Changing a minibinder against a YlxR domain-containing protein

The target is a YlxR domain-containing protein from Nocardiaceae.

Target sequence: MAAVEWTQAQHEPPVSTRSVRVEVPPSGPVRTCVGCRKRELAADLLRVVAHSSDEGGVAIVPDPRHRLPGRGAWLHPVQACLSTAERRRAFGRALRVSGKLDISALEHYIENRHEHS

Starting binder sequence: NLIKKIIQVYKIIKYHKKQYKRTEKRKNHLINKLINGDFDKNETPEKIIALIEEKLEDMRSYKRTIKKYEKLFKILLKLLLQ

Predicted structure:
């Protein structure tokens, strides 16, 4: 086999990618945030599911480990996307549930994540 | 540098194959729960099936990425061996 010389031009790592790019490239399953409608890696979004409550309503619960059974919806874990999804009634459509939706667990998760992250 | 790129691409392939296998194990666990009727509180067959389908979609995504990078890996090896 002929010897291969190193080429620097096309393989030079960009300086900014050491700190910016998730171990280039960022890859994996892609989902859509139900708030802002942007496509993101699932690892960057919060999965939420619907649980029936004892009061006959539906609770929207966070599933950060992606393990809870049921249809999932995906959301940026920030107040802006939560507020937009609630205003647009996106959780009911995405999770195929109806009635009054209790998002209090999701609100608490986002508040606590903001303080701890 | 070509060798560094080849190693990087190989690591990406290995990572995604690992994620594919992990997701497959989670899917198989859910299938076993469905077969055995082993349901926790708040689990129904319909909810378990929905999560299985989601894991299958994730596995297809990992597989597409593996195929893409396996093609790139072959190209880079041909360049190295010229």
């Amino acid at each position: 086999m002929a010897a291969v010389e190193w080429t620097q031009a096309q393989h030079e790592p960009p300086v900014s990618t050491r700190s910016v790019r998730v171990e280039v490239p960022p890859s994996g399953p892609v989902r859509t945030c139900v708030g802002c409608r942007k496509r993101e890696l699932a690892a960057d979004l919060l999965r939420v599911v619907a649980h029936s409550s004892d009061e006959g309503g539906v609770a929207i619960v966070p599933d950060p480990r992606h393990r809870l059974p049921g249809r999932g919806a995906w959301l940026h874990p920030v107040q802006a996307c939560l507020s937009t999804a609630e205003r647009r009634r996106a959780f009911g459509r995405a999770l195929r549930v109806s009635g009054k939706l209790d998002i209090s667990a999701l609100e608490h998760y986002i508040e606590n994540r903001h303080e701890h992250s | 540098n070509l060798i560094k790129k080849i190693i990087q691409v190989y690591k990406i392939i290995k990572y995604h194959k690992k994620q594919y296998k992990r997701t497959e194990k989670r899917k198989n666990h859910l299938i076993n729960k469905l077969i055995n009727g082993d349901f926790d509180k708040n689990e129904t067959p319909e909810k378990i099936i929905a999560l299985i389908e989601e894991k299958l979609e994730d596995m297809r995504s990992y597989k597409r990425t593996i195929k893409k990078y396996e093609k790139l890996f072959k190209i880079l090896l041909k360049l190295l061996l010229q």

Binding was never measured, and every structure and outcome here is a computed prediction.

1. Q: What does His16Asn, in the binder's first helix, do to the starting design? A: It ranks better and becomes the current lead. Both histidine and asparagine hydrogen-bond to target Ser27, but the binder shifts, bringing its Ile12 against target Val24 and its Leu51 against target Arg67. The smaller amide may preserve the bond while allowing a closer fit elsewhere.

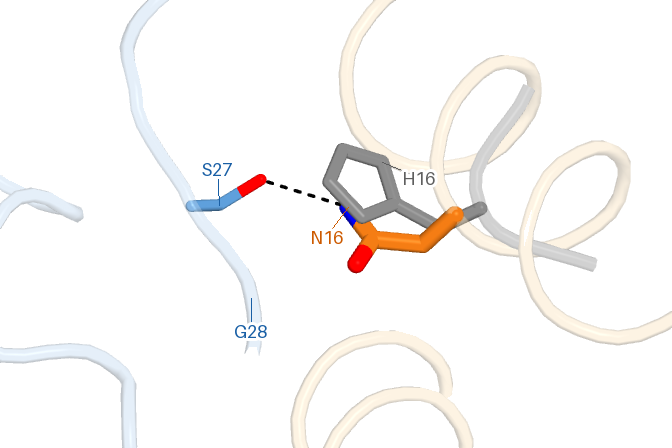
His16Asn beside target Ser27 and Gly28, with the old side chain gray, the new one orange and the target's residues blue. Dashes in these pictures mark polar contacts in a single prediction; only those that persist from model to model count as bonds in the text.

2. Q: How does Tyr62Ala, in the second helix, fare? A: It is predicted to be severely damaging, and tyrosine stays. The ring lies against target Gly28 and Pro29, and with alanine the binder can no longer be placed reliably. Glycine and proline offer a surface suited to a broad aromatic ring, which a methyl group probably cannot cover.

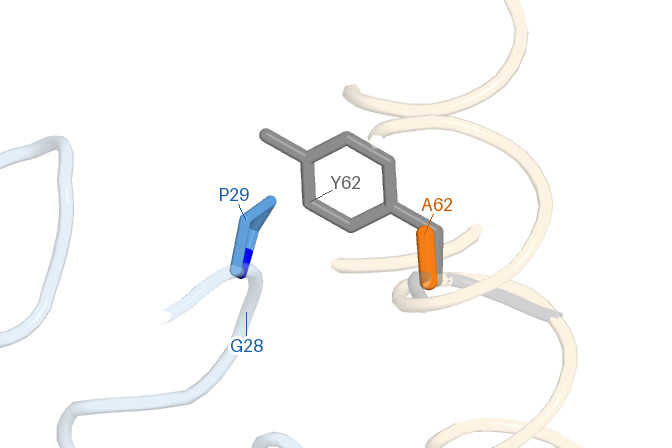
Tyr62Ala laid onto the earlier pose, with target Gly28 and Pro29.

3. Q: What follows when Thr65Ser removes a methyl group one turn further along? A: The change is tolerated, with no clear gain, and is not kept. Either side chain only grazes target Ser27 and Gly28. The pose moves and binder Ile12 leaves target Val24, which suggests that this contact counts for little.

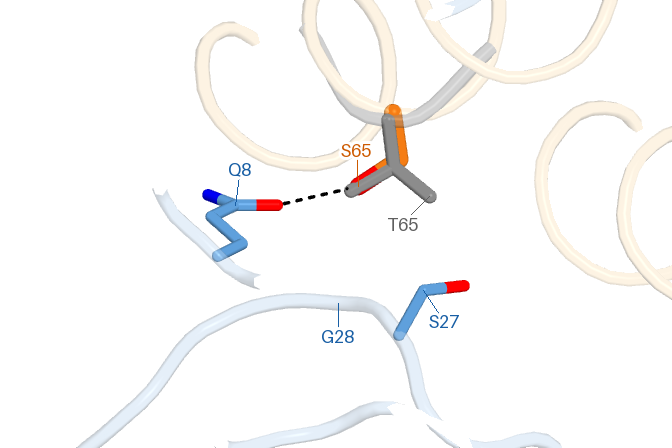
Thr65Ser near target Ser27 and Gly28, with the old binder laid onto the new pose.

4. Q: Asn42Lys puts a positive charge in a binder loop; what is the result? A: It ranks about the same, so the current lead stands. Asparagine rests against target His51, whereas lysine merely brushes target Ser52. The histidine contact appears dispensable.

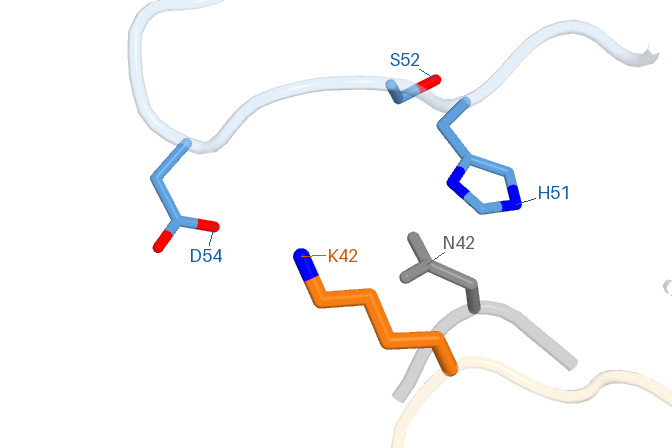
Asn42Lys with target His51, Ser52 and Asp54.

5. Q: What about Lys55Tyr, in the second helix? A: It is superior by the score and joins Asn16 in the current lead. Tyrosine retains the lysine's hydrogen bond to the backbone of target His66 and also packs against that residue. As the binder resettles, its Glu54 gains hydrogen bonds to target His66 and the backbone of target Gly72, while its Ile12 parts from target Val24. The added packing and bonds plausibly explain the gain, and shedding a positive charge near an arginine-rich target loop may help.

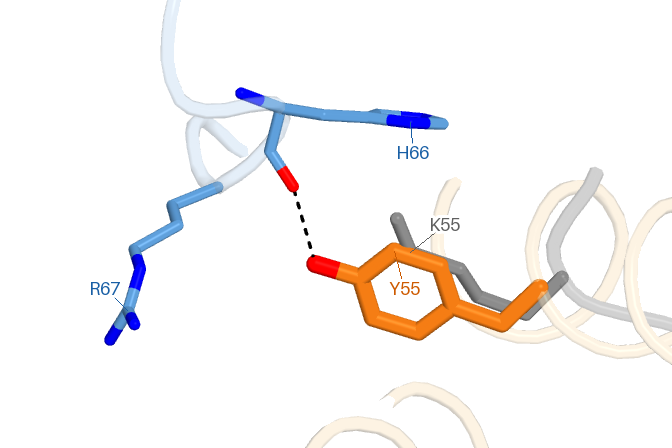
Lys55Tyr with target His66 and Arg67.

6. Q: With Tyr55 now in the binder, how does the loop change Asn42Lys compare? A: Once more it is tolerated without benefit and is left out. Here asparagine only skims target His51 and Ser52, and lysine finds no lasting partner, so there seems to be little at stake.

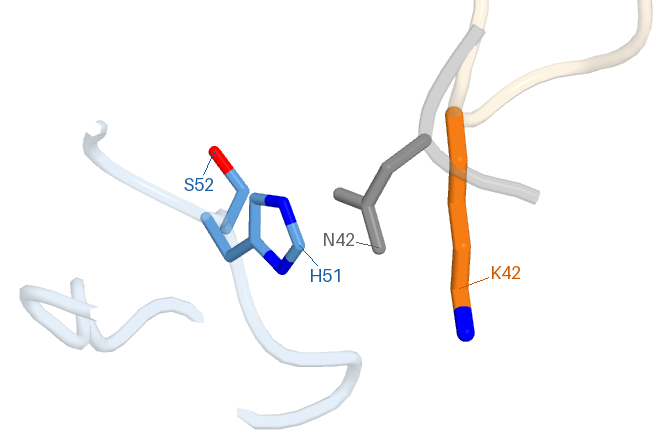
Asn42Lys with target His51 and Ser52.

7. Q: How does the design respond to Ile12Ser, in the first helix? A: It ranks far worse, and the change is dropped. Isoleucine sits against target Pro25, while serine hardly reaches target Val24, Pro25 and Pro26. The binder moves: its Asn16 bonds to the backbone of target Ser27 instead of the side chain, and its Leu51 loses target Arg67. New contacts from binder Lys5 to the target Val22 backbone and binder Val9 to target Val24 do not compensate. Serine may be too short to engage this stretch.

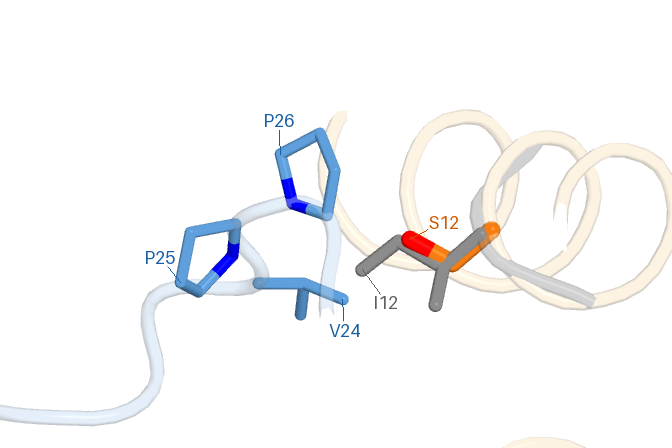
Ile12Ser near target Val24, Pro25 and Pro26, with the old binder laid onto the new pose.

8. Q: What happens with the second-helix pair Ile48Tyr/Leu51Asp? A: It is predicted to be highly damaging, and neither change is kept. In the current lead, Leu51 packs against target Arg67 and Pro69, while Ile48 lies at the fringe of that proline. The variant yields no trustworthy pose. Aspartate may spoil the nonpolar packing, or tyrosine may crowd the site, but this trial cannot separate the two.

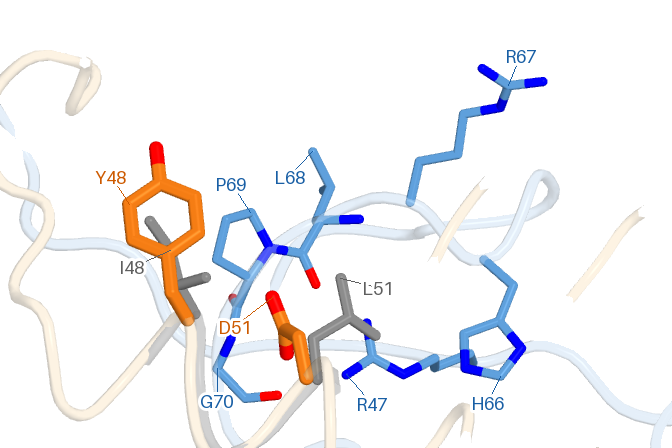
Ile48Tyr/Leu51Asp laid onto the earlier pose, with target Arg47 and His66 through Gly70.

9. Q: Where does Lys68Leu, later in the second helix, leave the design? A: About level with the current lead, which keeps its lysine. Neither residue holds a persistent contact with the target in this pose, so the added hydrophobic surface apparently has nothing to cover.

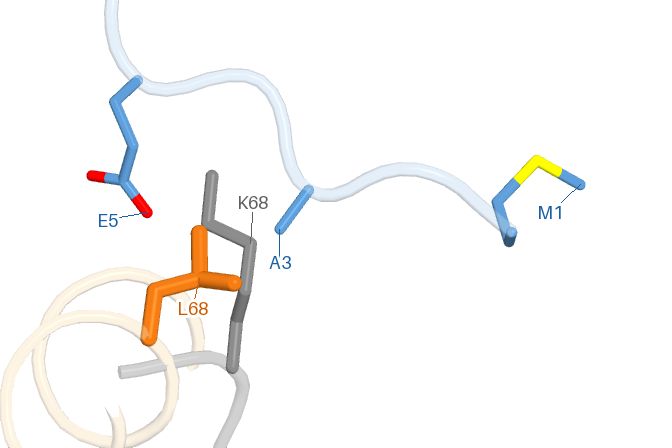
Lys68Leu with target Met1, Ala3 and Glu5.

10. Q: Glu54Gln swaps an acid for its amide in the second helix; how does it rank? A: Far worse, so glutamate remains. Glutamate forms a salt bridge with target Arg47 and hydrogen bonds to target His66 and the target Gly72 backbone. Glutamine makes only a hydrogen bond to that arginine, and in the shifted pose binder Tyr55 stops packing against target His66. Since the two side chains are nearly equal in size, the likely cause is loss of the charge and of one acceptor oxygen.

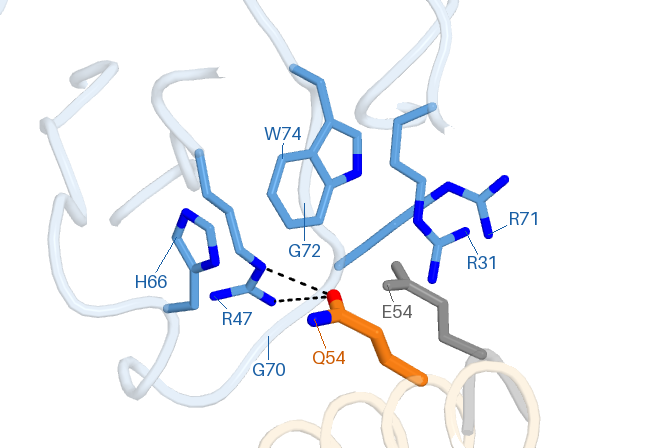
Glu54Gln among target residues including Arg47, His66 and Gly72.

11. Q: What is the effect of Ser61Ala, in the same helix? A: It is predicted to be tolerated, but brings no advantage and is not adopted. Both residues nestle against target Pro29, so the contact seems not to need the hydroxyl.

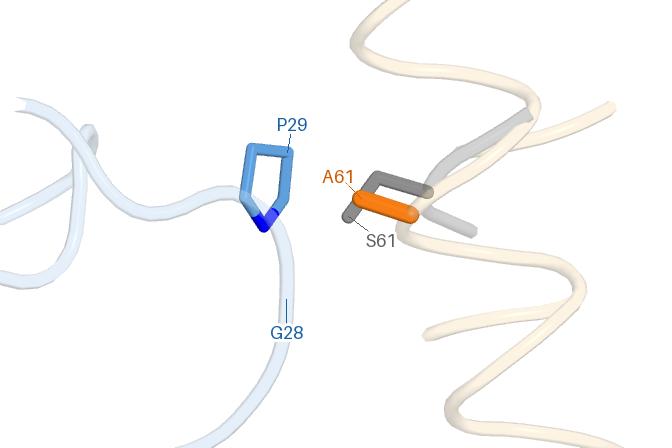
Ser61Ala with target Gly28 and Pro29.

12. Q: And Tyr62Asn, at the next position? A: It is greatly inferior by the score and is discarded. As with alanine, removing the ring from target Gly28 and Pro29 leaves the binder's placement uncertain. A small nonpolar residue and a polar amide both fall short, pointing to the ring's broad surface as the useful feature.

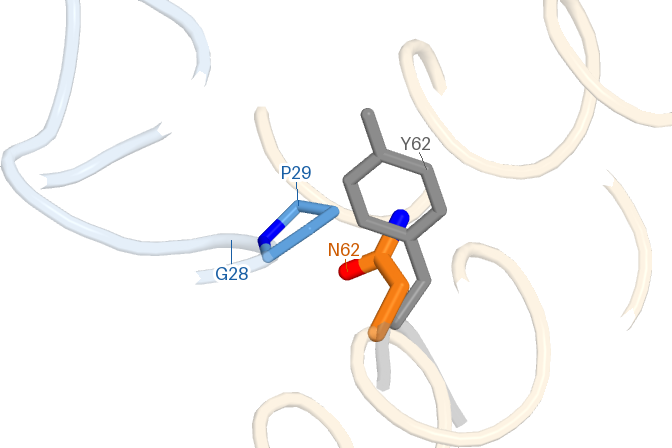
Tyr62Asn laid onto the earlier pose, with target Gly28 and Pro29.

13. Q: Back in the first helix, what does Asn16Glu do? A: It ranks worse, and asparagine stays. Glutamate still hydrogen-bonds to target Ser27, but the pose changes and binder Tyr62 loses its packing against target Gly28. Histidine, asparagine and glutamate all reach that serine, so asparagine's edge may lie in how a compact, neutral side chain seats the rest of the binder.

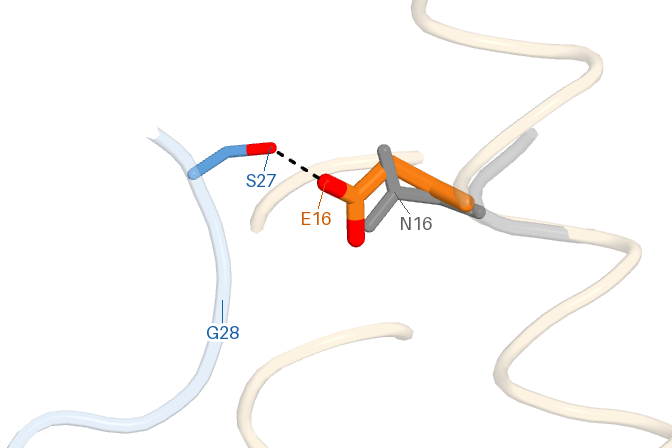
Asn16Glu near target Ser27 and Gly28, with the old binder laid onto the new pose.

14. Q: What comes of Ile12Glu/Tyr69Phe, one change in each helix? A: The pair is predicted to be advantageous, and both enter the current lead. Binder position 12 trades packing against target Pro25 for a hydrogen bond to target Ser27. Binder Tyr69 has only a glancing contact with target Val4, whereas Phe69 settles onto target Val24, Pro25 and Ser27. Binder Thr65 now packs against target Ser27 and bonds to the target Gly28 backbone, and binder Lys68 meets target Pro25. Perhaps phenylalanine takes over the nonpolar surface while glutamate, longer than serine, reaches a polar partner. Neither change is tried alone, so the credit belongs to the pair.

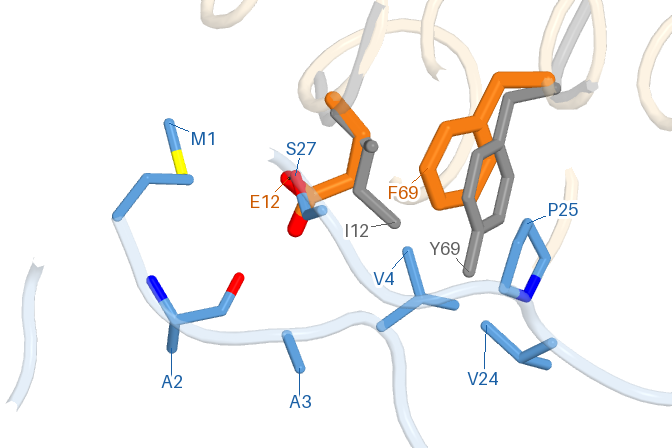
Ile12Glu/Tyr69Phe near target Val4, Val24, Pro25 and Ser27, with the old binder laid onto the new pose.

15. Q: How does Glu54Asn/Leu79Glu, both in the second helix, compare? A: It ranks far worse and is set aside. Like glutamine, binder Asn54 offers just a hydrogen bond to target Arg47, giving up the salt bridge and the bonds to target His66 and Gly72. A new bond from binder Ser61 to the target Gly28 backbone does not offset this. Binder position 79 has no stable target contact before or after. Given trial 10, position 54 is the likelier cause, though Leu79Glu may contribute.

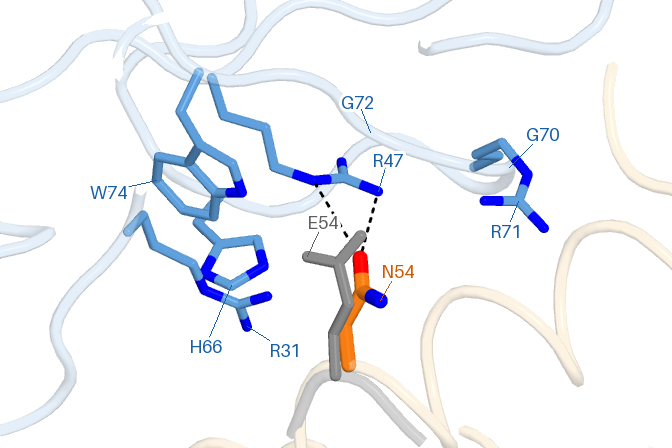
Glu54Asn among target residues including Arg47, His66 and Gly72.

16. Q: What does Lys47Ser do, near the start of the second helix? A: It is tolerated, ranking about the same, and is not carried forward. Serine loses the lysine's packing against target Gly70, but keeps the contact with target Pro69 and the backbone-to-backbone hydrogen bond with that glycine. Such a bond needs no particular side chain, which may explain the tolerance.

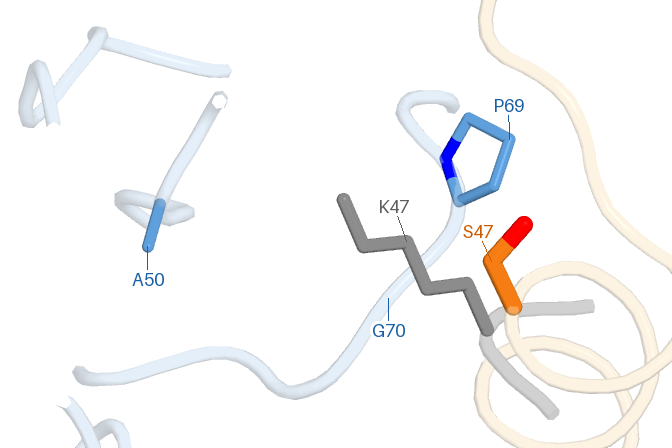
Lys47Ser with target Ala50, Pro69 and Gly70.

The best design overall carries Ile12Glu/His16Asn/Lys55Tyr/Tyr69Phe. It ranks far better than the starting design, and its interface is predicted with confidence.

Final binder sequence: NLIKKIIQVYKEIKYNKKQYKRTEKRKNHLINKLINGDFDKNETPEKIIALIEEYLEDMRSYKRTIKKFEKLFKILLKLLLQ

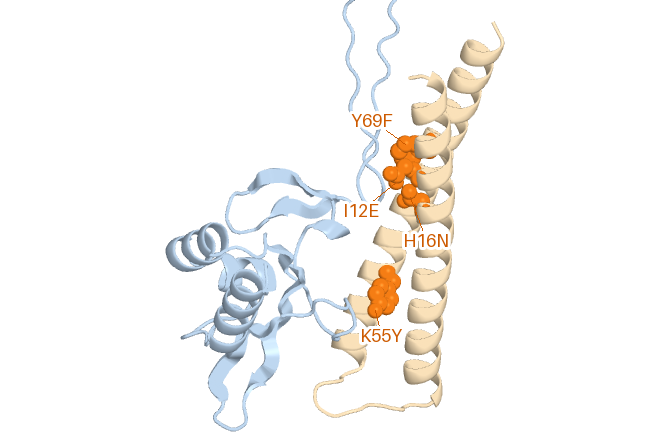
The whole final complex, with the target pale blue, the binder pale orange and the side chains that differ from the start as orange spheres.

Against this target, the predictions favor a binder that engages two loops and the arginines beside them. The clearest preferences are glutamate at binder position 54, linking target Arg47, His66 and Gly72, and tyrosine at binder position 62, covering target Gly28 and Pro29. Binder Glu57 and Asp58 add salt bridges to target Arg31, although no trial tests them.

Along the target loop from Val22 to Pro29, the predictions favor a compact amide at binder position 16, and Glu12 together with Phe69. Along the target loop from His66 to Gly70, they favor tyrosine at binder position 55, which both packs and hydrogen-bonds, and probably a nonpolar residue such as leucine at 51.

The changes to avoid in the binder are neutralizing position 54, removing the ring at 62, placing serine at 12 or glutamate at 16, and combining Tyr48 with Asp51. Binder positions 42, 47, 61, 65 and 68 accept the replacements tried without gain, but the last two are tested only before they make their final contacts, so that freedom may not carry over.